Client: The target is the cobalamin biosynthesis protein CbiX from Gemmatimonadota.

Target sequence: MGWWRDLTSTGRSGLADHREREPRKRREPHFTRYIGHMRAILLVDHGSVRPEANHMLDCVANLLQEMVGPAVLVRAAHMELAEPLIPEGVEACVEAGATELVVFPYMLSPGKHSTRDIPRIVAEATRGHPELRVRVTPAFGVHAKLAEVIAERAGVEVTSGVAECTRCWNPDGSIGACGDACCARAAAATAAERSAARA

Starting minibinder: GAAPSEELIDEILEIILDYNRATGSKVRLLQIDEENSVSLIFPGPKGLDVQELDPADYDEDELLDAVEEVLIAAARRR

Structure prediction before any mutation:
């Protein structure tokens, strides 16, 4: 289950406490506003010996940068084969003032790279930055916006109302537990297809 | 399970930073969204030393307490 299970060591908590605990006194929220608030997005692909493939990731980063505006930094890096590698990408974000780093695996589906290798490399690359808030997102997986790009390029129109609900689909391709109308239509369409096949 | 709020993650990070200031350590915080995990990463000579917490096992106060318990245990080993 954990991305880090292949690492050399893990800590164990041996304390069990069945006593009911008093609610902790929480800190005032405003102190978090003094930490600074620059989010950086680091897009990460495998990397390629082909410069055009690596340049494509830069183009995606530039497009996203334009779309989100200057308050969020967007950068690209590669696991292997091309610079910048992930450590250099992390350092570039930190040098630009990032206090939060969101790493996006630029890969179509979950796999060893997105679920194990990238988290491991990121953990190593951030070793010198304990104040940096670091998060790794899922890869693209199943997403209505990705399906819309496919339909557009195939020259077909989207005729279902599912396109705006990203919670209906899990990264593994299964339909999520969403209770809104778009999930009901998708489930009904699938059931009708299965019934027709059995006839 | 729901992912921890950004406010809760900020509180966790502050606890970790207080520990670092008190001990000279460089413990880091890493979230993996697909796993819904919050990991404390300890510096270690053999590679990464990771204590993973599943936020689904805790309410917010319990999660903060669990983070402190992990750090206390680490301090005892120093």
């Amino acid at each position: 289950m954990g991305w880090w299970r292949d690492l050399t060591s893990t800590g164990r908590s041996g304390l069990a406490d069945h006593r009911e605990r008093e609610p902790r006194k929480r800190r005032e929220p405003h102190f978090t506003r003094y930490i600074g608030h620059m989010r950086a997005i680091l897009l990460v692909d495998h990397g390629s010996v082909r410069p055009e493939a690596n340049h494509m990731l830069d183009c995606v980063a530039n497009l996203l940068q334009e779309m989100v505006g200057p308050a969020v930094l967007v950068r690209a890096a590669h696991m292997e084969l091309a610079e910048p590698l992930i450590p250099e990408g992390v350092e570039a974000c930190v040098e630009a003032g990032a206090t939060e780093l969101v790493v996006f695996p630029y890969m179509l589906s979950p796999g060893k790279h997105s679920t194990r290798d990238i988290p491991r490399i990121v953990a190593e690359a951030t070793r010198g930055h304990p104040e940096l808030r670091v998060r790794v997102t899922p890869a693209f997986g199943v997403h209505a916006k990705l399906a819309e790009v496919i339909a557009e390029r195939a020259g077909v129109e989207v005729t279902s109302g599912v396109a705006e609900c990203t919670r209906c689909w899990n990264p593994d391709g299964s339909i999520g537990a969403c209770g809104d109308a778009c999930c009901a239509r998708a489930a009904a369409a699938t059931a009708a297809e299965r019934s027709a096949a059995r006839a | 399970g729901a992912a921890p709020s950004e406010e809760l993650i900020d509180e966790i990070l502050e606890i970790i930073l207080d520990y670092n200031r008190a001990t000279g350590s460089k413990v880091r915080l890493l979230q993996i969204d697909e796993e819904n995990s919050v990991s404390l990463i300890f510096p270690g000579p053999k590679g990464l030393d990771v204590q993973e917490l599943d936020p689904a096992d805790y309410d917010e106060d319990e999660l903060l307490d669990a983070v402190e318990e992990v750090l206390i245990a680490a301090a005892r080993r120093r």

Consultant: All structures and binding effects here are predictions from modelled interfaces, not measurements.

Client: The first step is L17E with I41L. Binder Leu17 rests against target Glu131, and binder Ile41 against target Ala123. Does this variant enhance binding?

Consultant: No, predicted binding falls sharply, and no reliable pose emerges. Glu17 may repel target Glu131, though either mutation could be responsible.

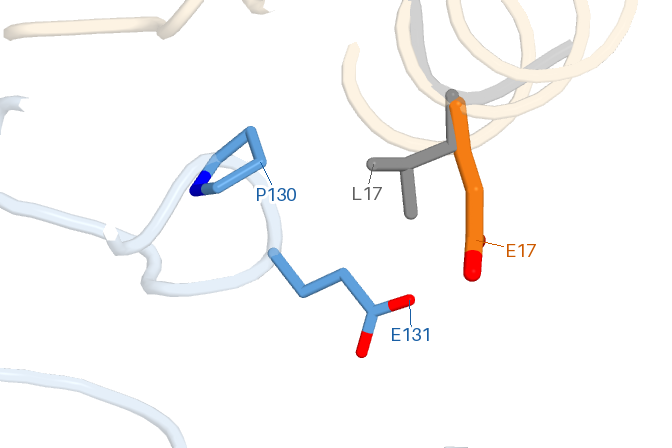
L17E overlaid on the parent pose near target Pro130 and Glu131, with the old side chain gray, the new one orange and target residues blue. Dashes in these pictures mark polar contacts in a single prediction; only those that persist from model to model count as bonds in the text.

Client: Binder Val27 grazes target Pro130, while binder Ile32 nestles against target Trp3, Pro119 and Val136. Characterise the outcome of V27Y with I32F.

Consultant: Greatly impaired binding is predicted, with no dependable placement. The aromatic rings may be too bulky for these sites.

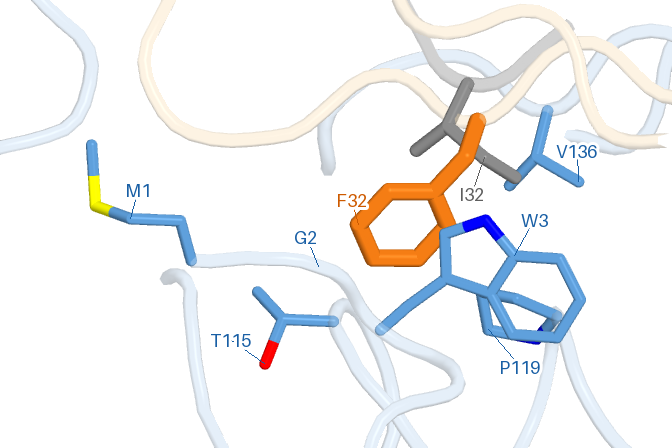
I32F overlaid on the parent pose near target Trp3, Pro119 and Val136.

Client: V27L with E34V changes that valine again, plus a loop glutamate skimming target Pro110, Thr115, Pro138 and Pro171. What is the impact on the bound state?

Consultant: The modelled complex is strongly destabilised and its geometry uncertain. Such faint original contacts don't explain the loss.

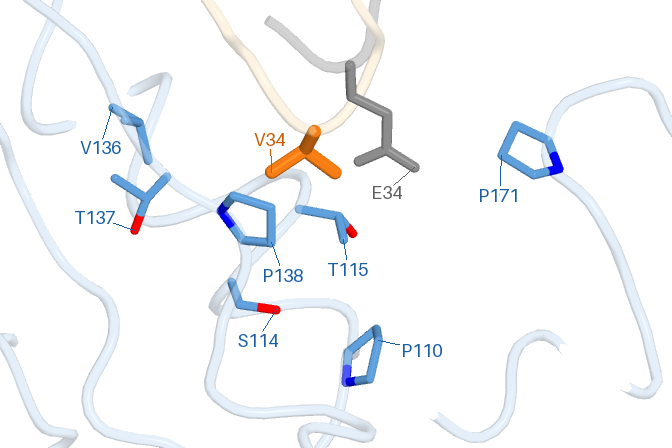
E34V near target Pro110, Thr115, Pro138 and Pro171.

Client: Binder Glu14, in the first helix, forms a salt bridge with target Arg27; binder Glu35 brushes the target's first three residues. Is the E14T, E35D version better than the parent sequence?

Consultant: Yes, it's the better predicted binder, and both mutations carry forward. The pose shifts: Thr14 meets target His30, Asp35 makes no lasting contact, and binder Asp18 pairs with target Arg5. The shorter side chain at 14 may let the helix settle differently, but neither mutation is isolated.

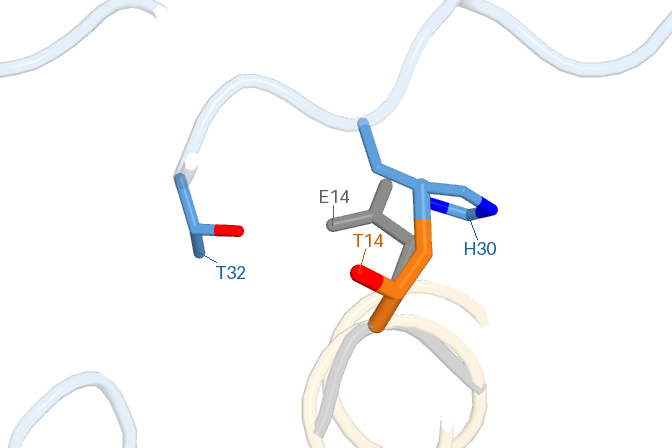
E14T near target His30 and Thr32, with the old binder overlaid on the new pose.

Client: T14A with D33A replaces that threonine beside target His30 and a loop aspartate. Binder Asp33 pairs with target Arg135, shares a backbone hydrogen bond with Val136 and touches Thr137. What happens to affinity?

Consultant: Predicted affinity drops steeply, leaving no convincing pose. Alanine cannot keep the salt bridge and offers target His30 less surface; both losses may matter.

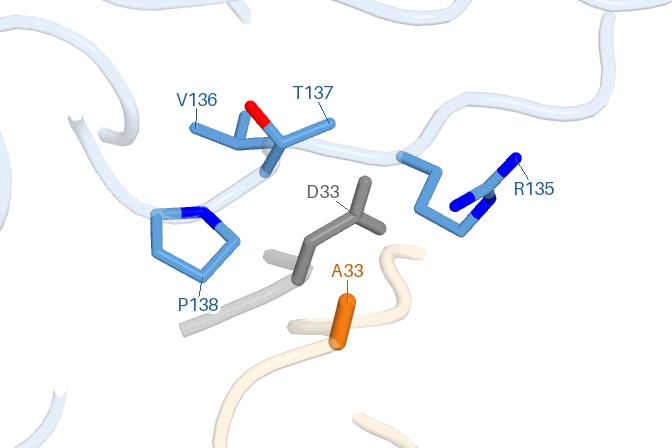
D33A near target Arg135, Val136 and Thr137.

Client: How's binding affected by D33E alone, which lengthens the acid paired with target Arg135?

Consultant: Negatively, in the prediction. Glu33 keeps the salt bridge and backbone bond but loses packing against target Val136. Despite new contacts elsewhere, the shorter aspartate seems to fit better, so charge alone appears insufficient.

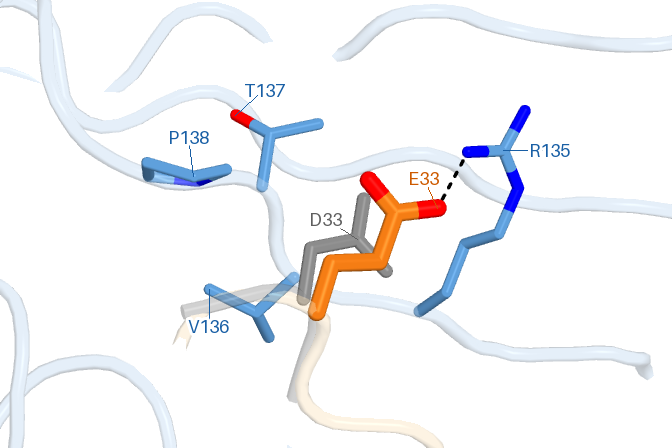
D33E near target Arg135, Val136 and Thr137.

Client: Binder Arg21 lies near target Arg5, and binder Lys26 grazes target Arg127 and Pro130. Does R21E with K26E enhance binding?

Consultant: Yes, predicted binding improves, and both join the parent sequence. In a shifted pose, Glu26 hydrogen-bonds to the backbone of target Gly128 and leans on Pro130, while Glu21 brushes target Arg33. Binder Asp18 loses its bridge to target Arg5. Removing positive charges near target arginines probably eases repulsion.

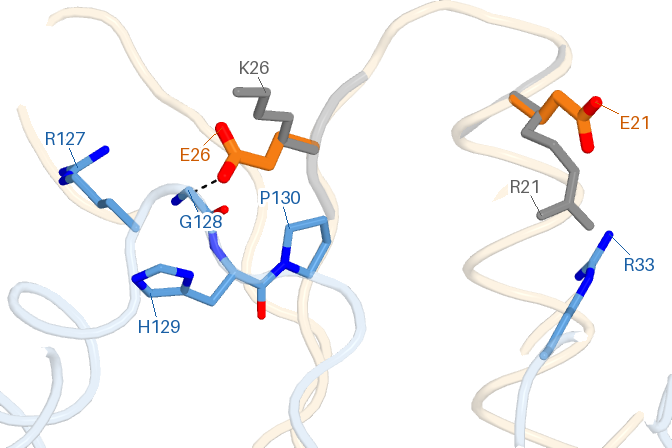
R21E and K26E near target Arg33, Arg127, Gly128 and Pro130, with the old binder overlaid on the new pose.

Client: Binder Arg28 hydrogen-bonds to target Thr126 and the Ala123 backbone, close to Arg127. Binder Leu48 covers target Leu7, Ala123 and Glu124. Characterise R28I with L48G.

Consultant: Severely impaired binding is predicted, without a trustworthy pose. Losing arginine's hydrogen bonds and leucine's packing probably outweighs any relief of repulsion.

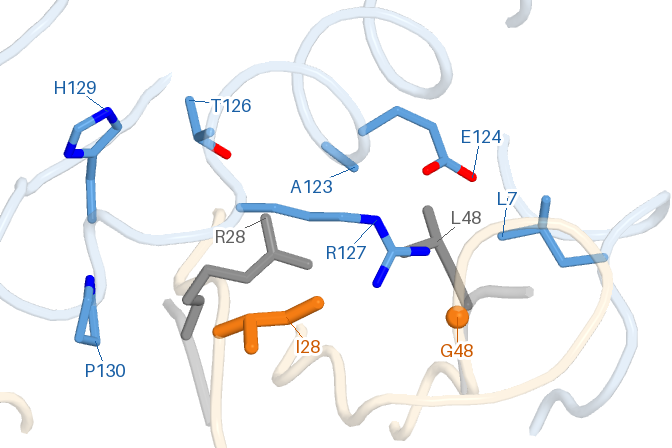
R28I and L48G overlaid on the parent pose near target Leu7, Ala123, Glu124 and Thr126.

Client: In the binder's first helix, Asp10 pairs with target Arg133, and Ile15 just reaches target Arg24. How do D10E and I15E affect the bound state?

Consultant: It is heavily destabilised in the model, with no clear placement. The longer acid may misalign the bridge, or Glu15 may disturb the helix's hydrophobic packing.

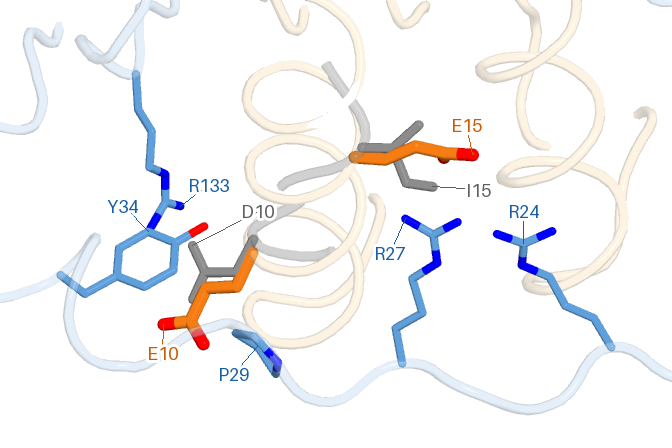
D10E and I15E overlaid on the parent pose near target Arg24, Arg27 and Arg133.

Client: Binder Glu34 now lies against target Met1 and Pro138. Is the E34A version better than the parent sequence?

Consultant: Yes, it's predicted to bind better and is kept. Ala34 only skims target Pro138 and Asp172. Removing an acid near Asp172 may help; valine does that too, so its earlier loss may reflect its branching or the accompanying V27L.

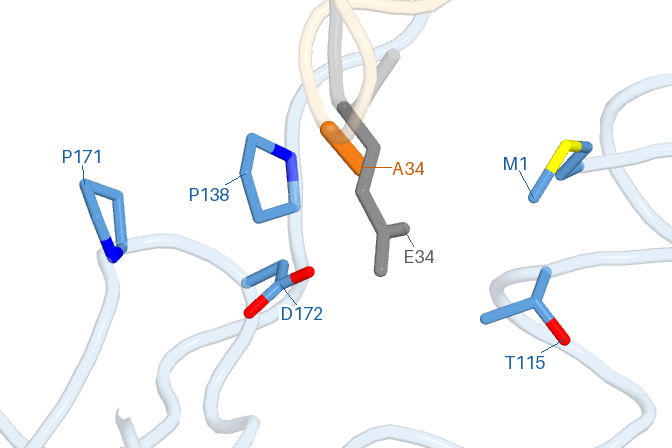
E34A near target Met1, Pro138 and Asp172.

Client: Binder Gln31 makes backbone hydrogen bonds with target Val134 and Val136 and touches Arg135. Binder Ile32 still meets target Trp3, Pro119 and Val136. What does Q31Y with I32N do to affinity?

Consultant: It lowers expected affinity drastically, and the pose is unresolved. Polar asparagine probably suits that hydrophobic patch poorly, and tyrosine could crowd the paired strands.

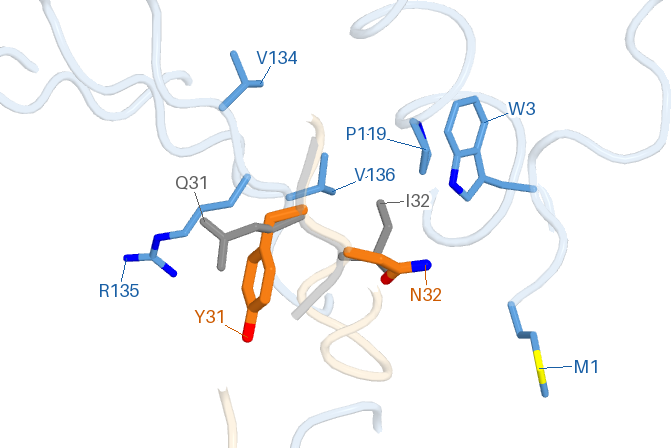
Q31Y and I32N overlaid on the parent pose near target Trp3, Pro119, Val134 and Val136.

Client: Binder Leu29 lightly contacts target Leu132 and Val134, and binder Asp33 still pairs with target Arg135. How's binding affected by L29F with D33L?

Consultant: Very negatively, by prediction, with no credible pose. As with alanine at 33, losing the salt bridge is a plausible cause, though Phe29 may contribute.

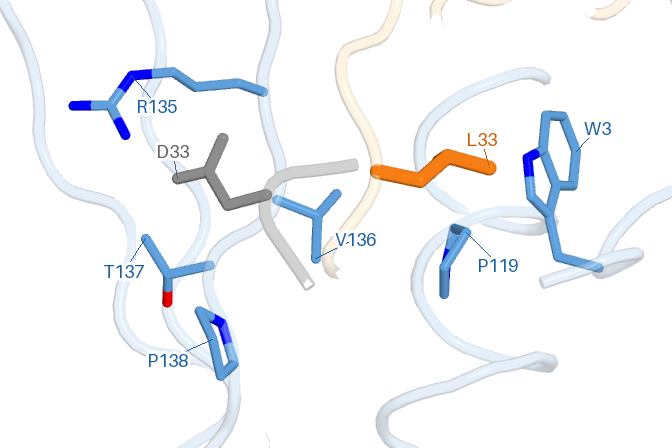
D33L overlaid on the parent pose near target Arg135, Val136 and Thr137.

Client: Binder Val50, on the third strand, sits against target Trp3 and Trp4; binder Val27 still grazes target Pro130. Does V27F with V50T enhance binding?

Consultant: No, computed binding is much weaker, and no firm pose appears. Threonine brings a hydroxyl to a hydrophobic contact, and phenylalanine may crowd the binder's loop.

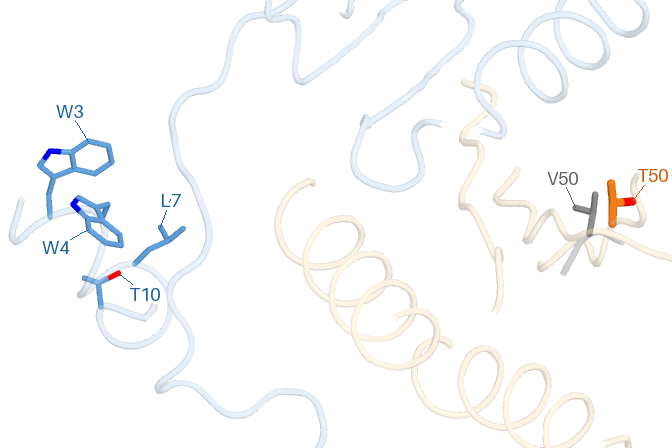
V50T near target Trp3, Trp4 and Leu7.

Client: Characterise D49N with V50A. That valine contacts the same target tryptophans, while binder Asp49 hardly reaches target Thr10.

Consultant: Markedly impaired binding is predicted, with the placement uncertain. Alanine may be too small to cover the tryptophans, although the lost charge at 49 could also matter.

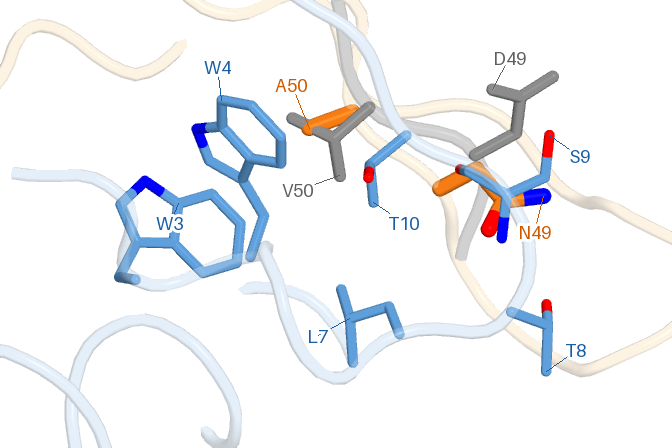
D49N and V50A overlaid on the parent pose near target Trp3, Trp4 and Thr10.

Client: Binder Asp18 now forms a salt bridge with target Arg27; binder Asp54 has no persistent target contact. What do D18E and D54G do to the bound state?

Consultant: They greatly destabilise it in the model. Glu18 keeps the bridge, but the pose shifts. Binder Glu6 and Asp10 gain contacts, while binder Leu17 and Glu26 lose target Pro130 and Gly128, respectively. The longer acid may displace the helix, or glycine may loosen its loop.

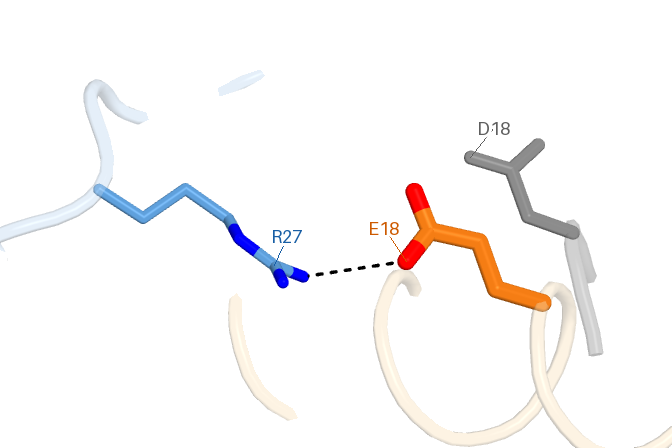
D18E beside target Arg27.

Client: I32M with I72A changes the residue against target Trp3, Pro119 and Val136, plus a second-helix residue now lacking steady contact. Is this version better than the parent sequence?

Consultant: Yes, it's the better predicted binder, and both mutations stay. Met32 keeps the same partners, Ala72 has no steady partner, and binder Leu30 gains contact with target Ala123. Flexible, nonpolar methionine may fit where rigid phenylalanine and polar asparagine would not, but Ala72's share is unknown.

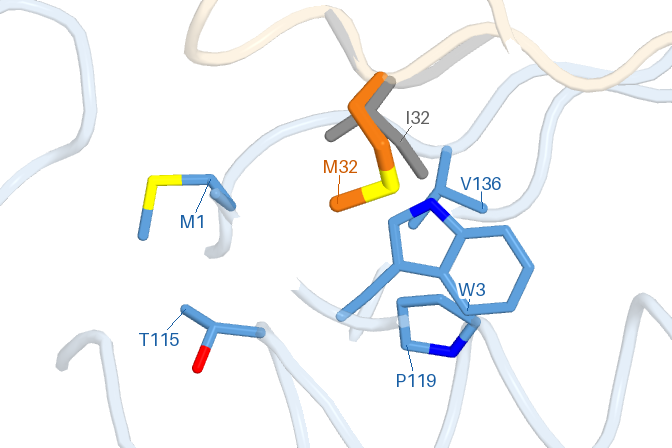
I32M near target Trp3, Pro119 and Val136.

Client: Which design is best overall?

Consultant: That one, carrying E14T, R21E, K26E, I32M, E34A, E35D and I72A. It is predicted to bind far better than the start, with a confidently modelled interface.

Final sequence: GAAPSEELIDEILTIILDYNEATGSEVRLLQMDADNSVSLIFPGPKGLDVQELDPADYDEDELLDAVEEVLAAAARRR

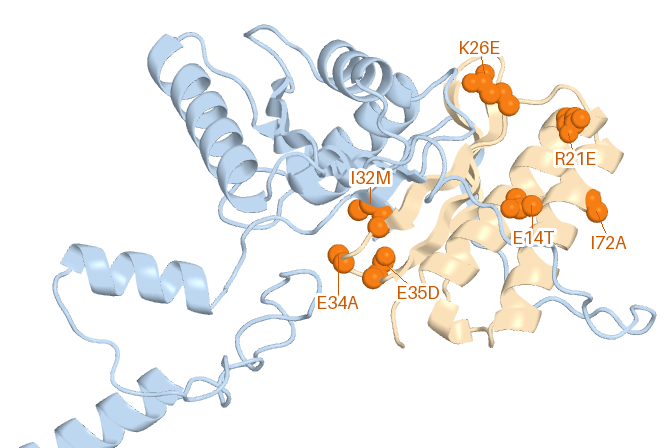
The final complex, with the target pale blue, the binder pale orange and side chains that differ from the start as orange spheres.

Client: What does this target want from a binder?

Consultant: The predictions favor backbone pairing of binder Gln31 and Asp33 with the target strand carrying Val134 and Val136, and specifically aspartate at 33 facing target Arg135. They favor nonpolar side chains at binder positions 30, 32, 48 and 50, covering target Trp3, Trp4, Leu7, Pro119 and Ala123. Binder Glu26 and Arg28 supply hydrogen bonds, acidic helices face the target's arginines, Thr14 meets target His30, and small alanine suits position 34.

They argue against lengthening the binder's acids at 10, 18 or 33, enlarging Val27, stripping Arg28 and Leu48, shrinking Val50, or making 32 or 50 polar. Apart from D33E, those warnings rest on paired mutations, so each is tentative.